# Side-chain swaps in a minibinder against a cupin

The starting design was a 74-residue minibinder that rested two helices against a cupin from Geminocystaceae, mostly on the target's loops. All structures here were computed rather than measured, and every statement about binding is a prediction drawn from a modelled interface.

Target sequence: MAKVQNLFDNLPFLVDGEDFSELLRCENVVIERIVSSDRPYHKIYNQDHHEWIILIEGETQLKIRDDFINLKAGDYLFIAAQTPHQVIKTSPNCIWLAIHIY

Starting design: NRPMSPADEREVDRLGRLGQELYRQLRRAQVWAANNPSAAGPHGAATVRIREVRAMLAAARTEIRRIIAKYEDQ

This is the structural model for those sequences.
Amino acid sequence: MAKVQNLFDNLPFLVDGEDFSELLRCENVVIERIVSSDRPYHKIYNQDHHEWIILIEGETQLKIRDDFINLKAGDYLFIAAQTPHQVIKTSPNCIWLAIHIY
Amino acid sequence: NRPMSPADEREVDRLGRLGQELYRQLRRAQVWAANNPSAAGPHGAATVRIREVRAMLAAARTEIRRIIAKYEDQ
């Protein structure tokens, strides 16, 4: 029987930083839930794999290469491999779904 | 940094549990707004509840940060 899970179950109550939870690892695809506090780590990512992300809840500003992009709930975008990107700002407890494609 | 006092540890734990419960309340209010357009207007009951719960979440985060800051490098 397929197990039904809900993206909003067991949300961490974060004061600082971010929480990453792997939802699926299947062949060349990894799907994760990301919860960001309003004090994210500001790490610059530049991966060798592609990533598709959707903002489920909250508001955020990303820097992708040299561009600043504002996102609200429901917005999604594709980040091609070897594209530097960084979270600049987030609303409290921002929820993302990320799909990593290797 | 020095160890957190037992009283402050208990309060951080209490506020964390409160935060988790408030998250469940926020989800319920968001579902209510999604299913009931009249409650989702600018002054609708679900909109007001969402704002109230978010304010309580912010207050809990602020208090936890205040307590933790007492034990950070001075």

On binder helix 1, Q20 lay against target F13, while Y23 touched target L11 and F13 and hydrogen-bonded to target N93. Further along, R27 leaned on target F8, and Q30 hydrogen-bonded to target E57.

On helix 2, R54 formed a salt bridge with target E57. Binder L57, R61 and I64 together covered target F13, V15 and P92. Binder R65 hydrogen-bonded to the backbone of target V15 and paired with target D16 and D38, close to the like-charged target R39.

Each variant was made from, and compared with, the best design so far, called the reference. Swaps always name binder residues.

## The helix faces around target F13

The first variant carried R61W on helix 2, and predicted affinity fell. The arginine had stretched across target F13, V15 and P92, whereas the tryptophan variant could not be placed reliably on the target. A rigid double ring may fit poorly where a flexible chain had followed the surface.

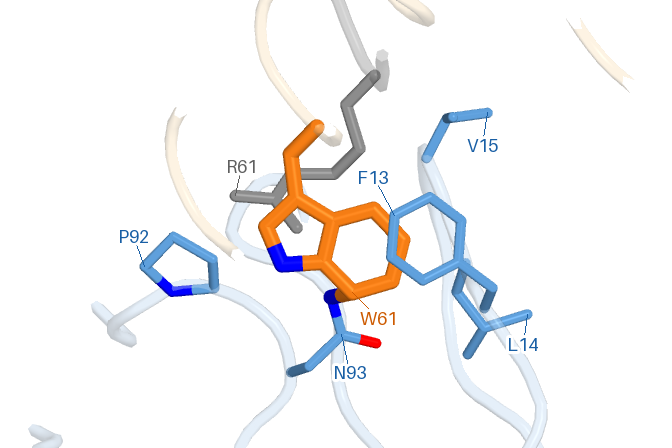
R61W beside target F13, V15 and P92, with the old side chain in gray, the new one in orange and target residues in blue. Dashes in these pictures mark polar contacts in a single prediction; only those that persist from model to model count as bonds in the text.

With L57M, a turn earlier on that helix, the modelled interaction became much stronger. Both side chains rested on target F13, but binder Q20 gained a hydrogen bond to that residue's backbone. Unbranched, pliable methionine may have let the aromatic ring and its loop settle better between the helices. This variant became the reference.

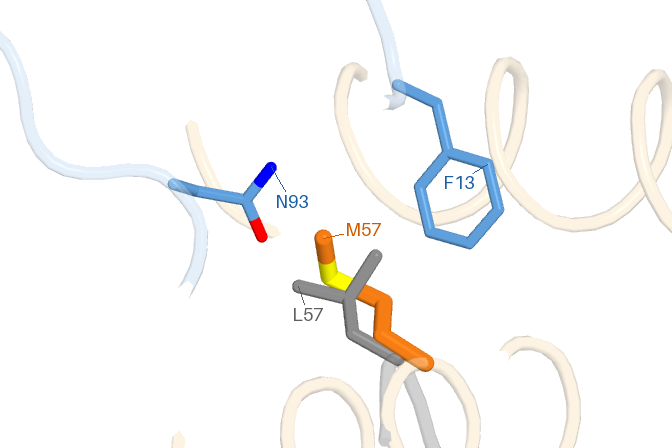
L57M with target F13 and N93.

G16V, on helix 1, was computed to be unfavorable. Valine, like glycine, only grazed target F13. Elsewhere, binder Q20 lost its hydrogen bonds to the backbone of target L11 and F13, and the salt bridge with target E57 passed from binder R54 to R27. The added bulk may have shifted the binder without supplying useful packing.

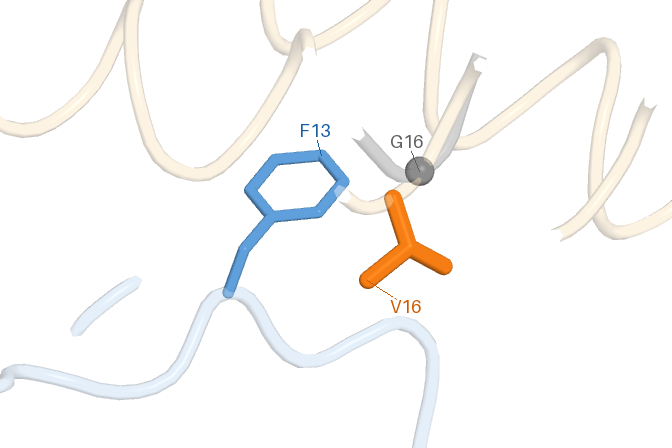
G16V next to target F13.

Next came R61E, which lowered predicted affinity sharply. In the reference, R61 lay along target F13, V15 and P92 and hydrogen-bonded to target N93; with glutamate, no dependable bound arrangement emerged. Glutamate is shorter and would plausibly bring its charge too close to this nonpolar patch.

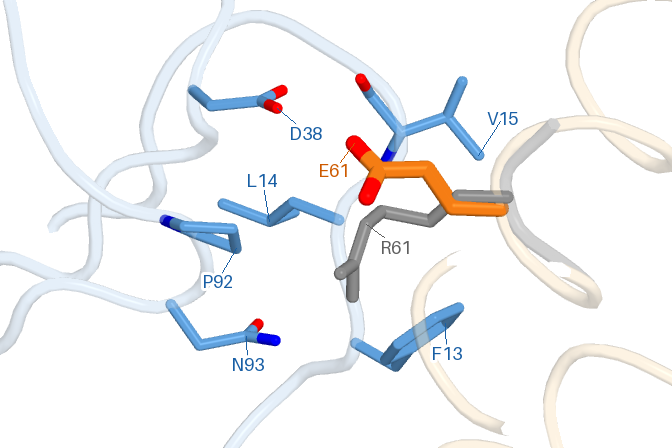
R61E amid target F13, V15, D38, P92 and N93.

Combining G41D, R61A and R65Q made the modelled interaction much weaker. Binder G41, in a loop, had no lasting contact with the target, but the arginines had covered target V15 and its surroundings, with R65 also pairing with target D38. The variant's placement was uncertain. Losing those long side chains is a likely cause, although this variant could not apportion the effect.

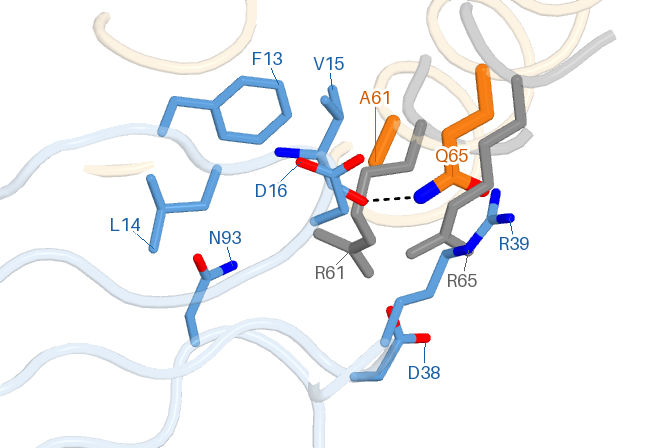
R65Q and R61A with target F13, V15, D16, D38 and R39.

## Along the target loop from F8 to V15

Predicted affinity dropped when L15I, Y23L and I64F were made together. Binder position 15 still only brushed target F13. Leucine at 23 kept target L11 but exchanged target P12 and N93 for F13. Phenylalanine at 64 stayed on target V15, and binder A60 came against target F13. With so much nonpolar contact retained, the contacts did not clearly explain the decline.

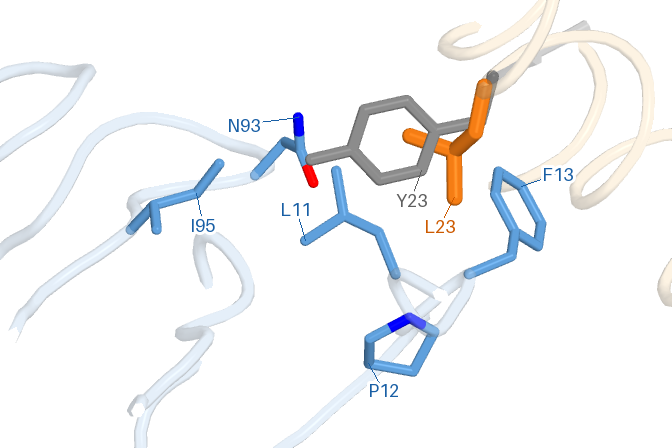
Y23L among target L11, P12, F13 and N93.

The helix 1 swap R27D was computed to be highly unfavorable. Arginine had lain against the ring of target F8, and the aspartate variant yielded no trustworthy complex. An aromatic face suits arginine's long chain and flat, positive tip, which a short, negative side chain probably could not replace.

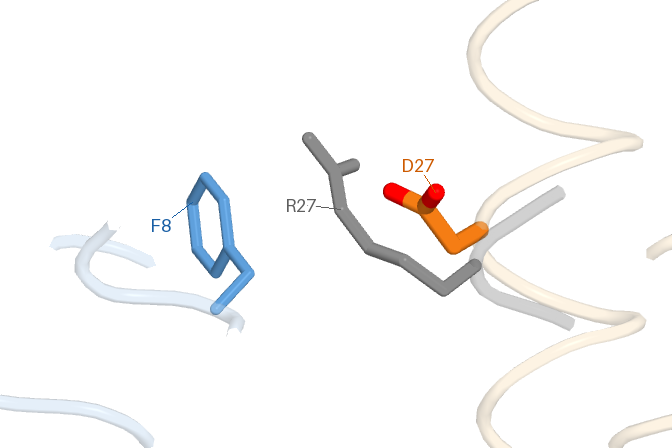
R27D beside target F8.

After I64V on helix 2, predicted affinity fell steeply. Valine still touched target V15, and binder A60 gained contact with target F13. However, binder Q20 lost its packing and backbone hydrogen bond with target F13, and binder Y23 parted from target P12. Removing a single carbon seems to have changed how the whole loop sat, with effects reaching the other helix.

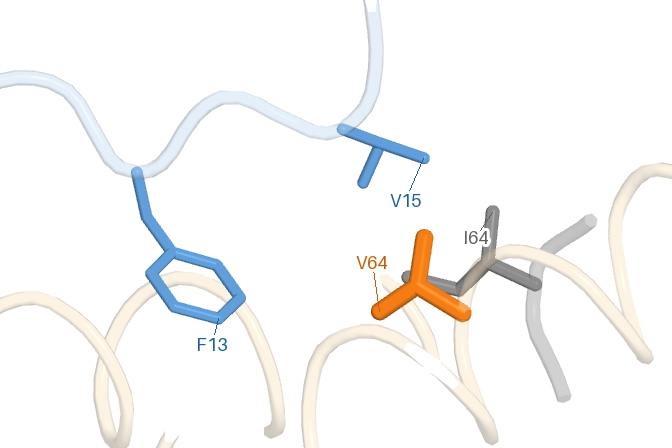
I64V with target F13 and V15.

A variant joining Q20R, Q30R and M57L gave a much weaker modelled interaction. Arginine at 20 scarcely reached target F13 and lacked glutamine's backbone hydrogen bonds. Arginine at 30 turned a hydrogen bond with target E57 into a salt bridge and touched target F8, while leucine at 57 stayed on target F13. Gains elsewhere, including a salt bridge from binder R27 to target D9, did not compensate. Undoing L57M probably contributed, given its earlier effect alone.

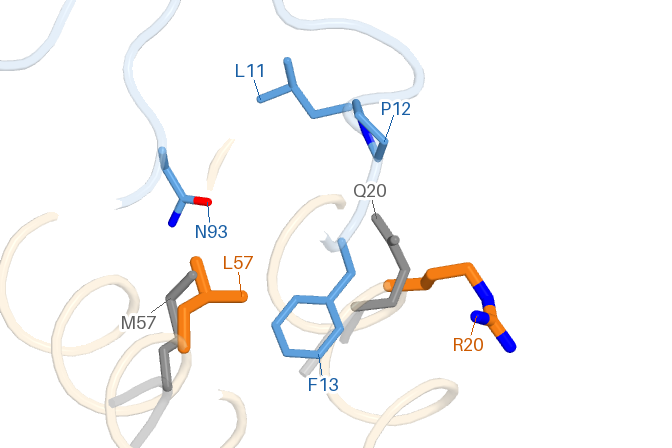
Q20R and M57L near target L11, P12, F13 and N93.

## The patches at target D38 and L11

R65W, on helix 2, weakened the modelled interaction. Tryptophan preserved the hydrogen bond to the backbone of target V15 and lay against target V15, D16 and R39, but the salt bridge to target D38 was gone. Broader packing and relief from the positive charge of target R39 apparently did not repay that loss. The L57M design remained the reference.

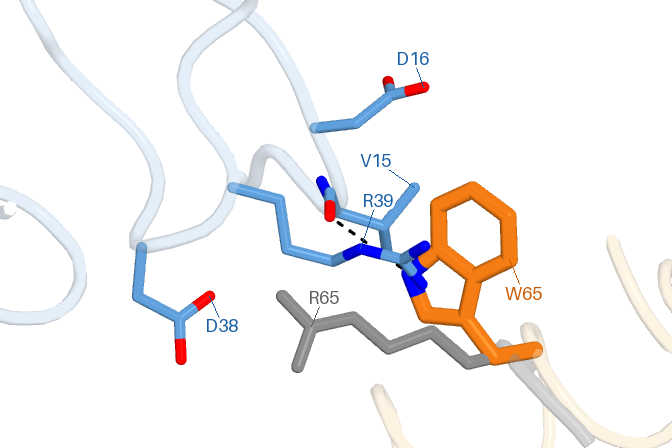
R65W surrounded by target V15, D16, D38 and R39.

With Y23I on helix 1, predicted affinity rose. Tyrosine had contacted target L11, P12 and N93; isoleucine kept target L11 and P12 and reached target F13 in place of N93. A compact hydrocarbon plausibly suited this nonpolar stretch, even though binder Q20 lost its hydrogen bonds to the target backbone. Y23I joined L57M in the reference.

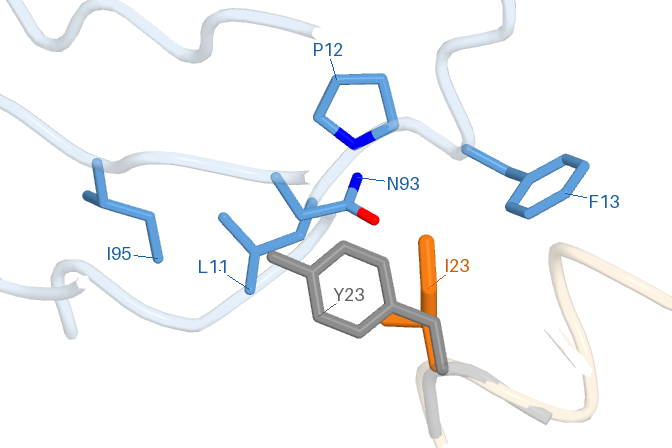
Y23I among target L11, P12, F13 and N93.

R65Q, now tried alone, was computed to be strongly unfavorable. Glutamine retained the hydrogen bond to the backbone of target V15 and added one to target R39, but gave up the salt bridges with target D16 and D38. Binder I23 also slipped off target P12. The result suggests that pairing with the acids mattered more than avoiding the neighboring positive charge.

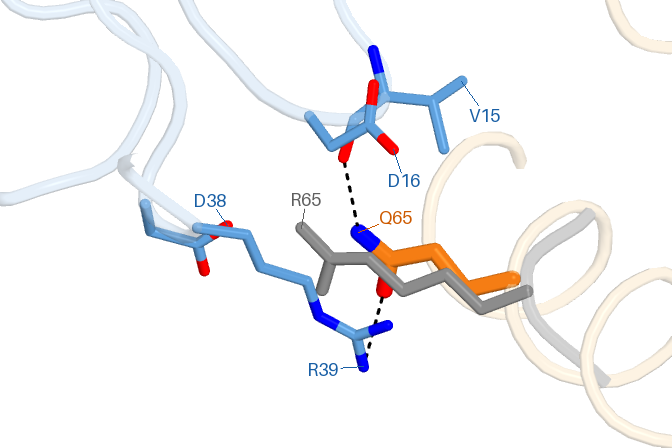
R65Q with target V15, D16, D38 and R39.

## Target F13, V15 and their charged neighbors

Together, G16Q, I23V and I68R strengthened the modelled interaction. On helix 1, glutamine at 16 skimmed target V15 as well as F13, and valine at 23 held target L11 and F13 while releasing P12. On helix 2, arginine at 68 lightly touched target V15, where isoleucine had made no stable contact. Binder Q20 stopped packing against target F13 but regained its hydrogen bonds to the backbone of target L11 and F13. That may have helped, though no single swap could be credited. All three were carried into the reference.

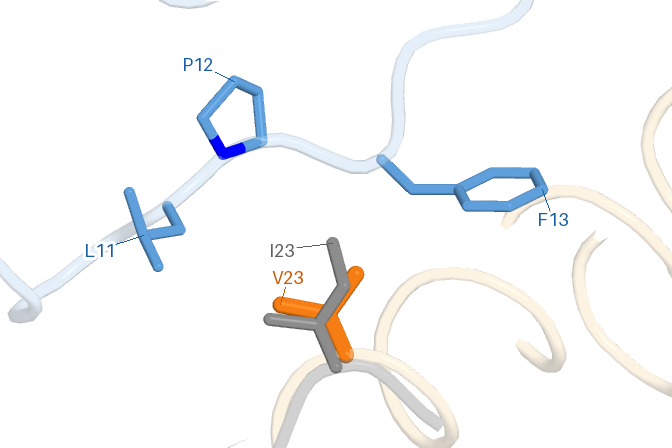
I23V beside target L11, P12 and F13.

The combination of L15F, G19Q and R65L brought a large fall in predicted affinity. Binder L15 and G19 had sat at the fringe of target F13, while R65 had paired with target D16 and D38. No convincing placement was found for the variant. Leucine cannot form those salt bridges, and the larger helix 1 residues may also have crowded the loop.

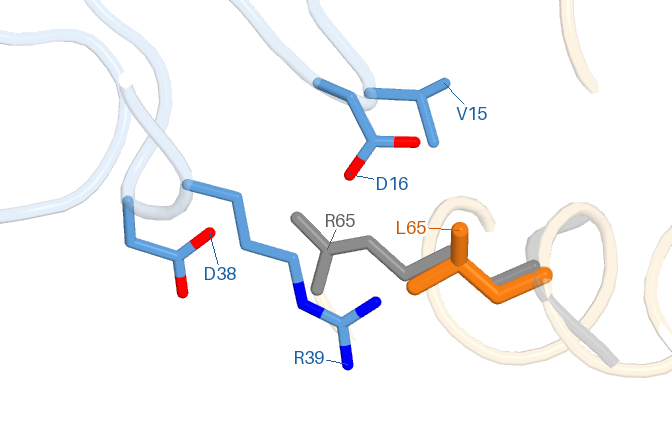
R65L near target V15, D16, D38 and R39, with the variant superimposed on the earlier design's pose.

When V23L, R61G and R65H were combined, the modelled interaction weakened greatly. Leucine at 23 added contact with target N93, but glycine at 61 hardly reached target F13 and V15. Histidine at 65 touched only target R39, losing the salt bridges and backbone hydrogen bond, and binder Q20 lost its backbone bonds too. The lost arginine contacts offer a likely explanation, and glycine may also have loosened helix 2.

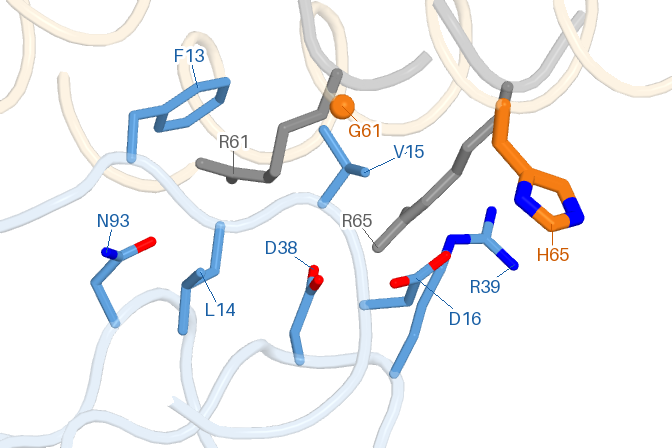
R65H and R61G with target F13, V15, D16, D38 and R39.

R65Q was then repeated on the updated reference, and predicted affinity again fell sharply. As before, glutamine hydrogen-bonded to target R39 and the backbone of target V15, without salt bridges to target D16 and D38. Binder R27 picked up target N6 and D9, while binder Q20 and Q30 lost their hydrogen bonds to the target. The same outcome in a different background reinforced the case for a positive charge at 65.

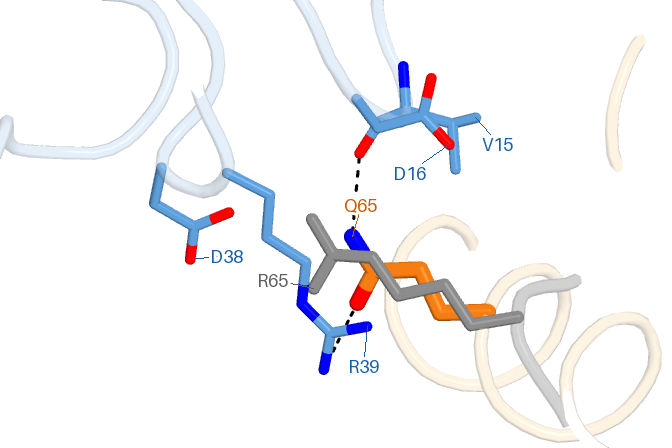
R65Q shown against target V15, D16, D38 and R39.

## The interface as a whole

The best design was the reference carrying G16Q, Y23V, L57M and I68R relative to the start. Its predicted affinity was much higher than the starting design's, and its interface was modelled with confidence.

Final design: NRPMSPADEREVDRLQRLGQELVRQLRRAQVWAANNPSAAGPHGAATVRIREVRAMMAAARTEIRRIRAKYEDQ

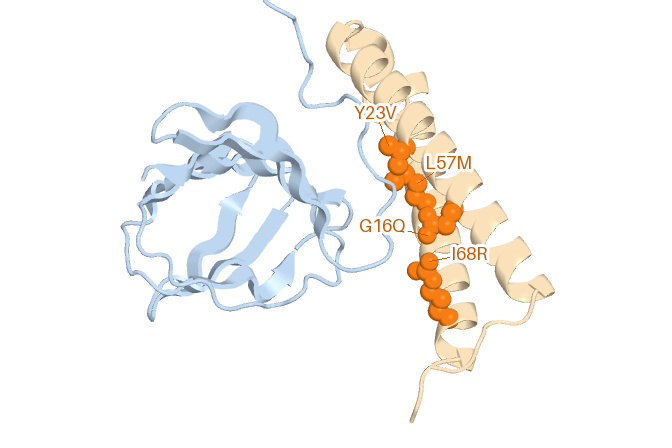
The final complex, with the target in pale blue, the binder in pale orange and side chains that differ from the start as orange spheres.

The predictions favor a binder that cradles target L11, F13 and V15 with closely fitted nonpolar side chains. That means methionine over leucine at 57, isoleucine over valine at 64, and a compact, beta-branched residue at 23. Isoleucine at 23 helped on its own, whereas valine there was tested only alongside Q16 and R68.

Around that core, they favor arginine at 27 against target F8, at 61 across target F13 and V15, and at 65 beside target D16 and D38. Binder Q20 can hydrogen-bond to the loop's backbone, although one improved variant did without those bonds. Binder Q30 and R54 supply polar partners for target E57, but neither was tested alone.

The models argue against acidic residues at 27 or 61, tryptophan at 61, valine at 16 and neutral replacements at 65. For this target, new contacts elsewhere generally did not make up for a disturbed fit along the loop or the loss of the R65 salt bridges.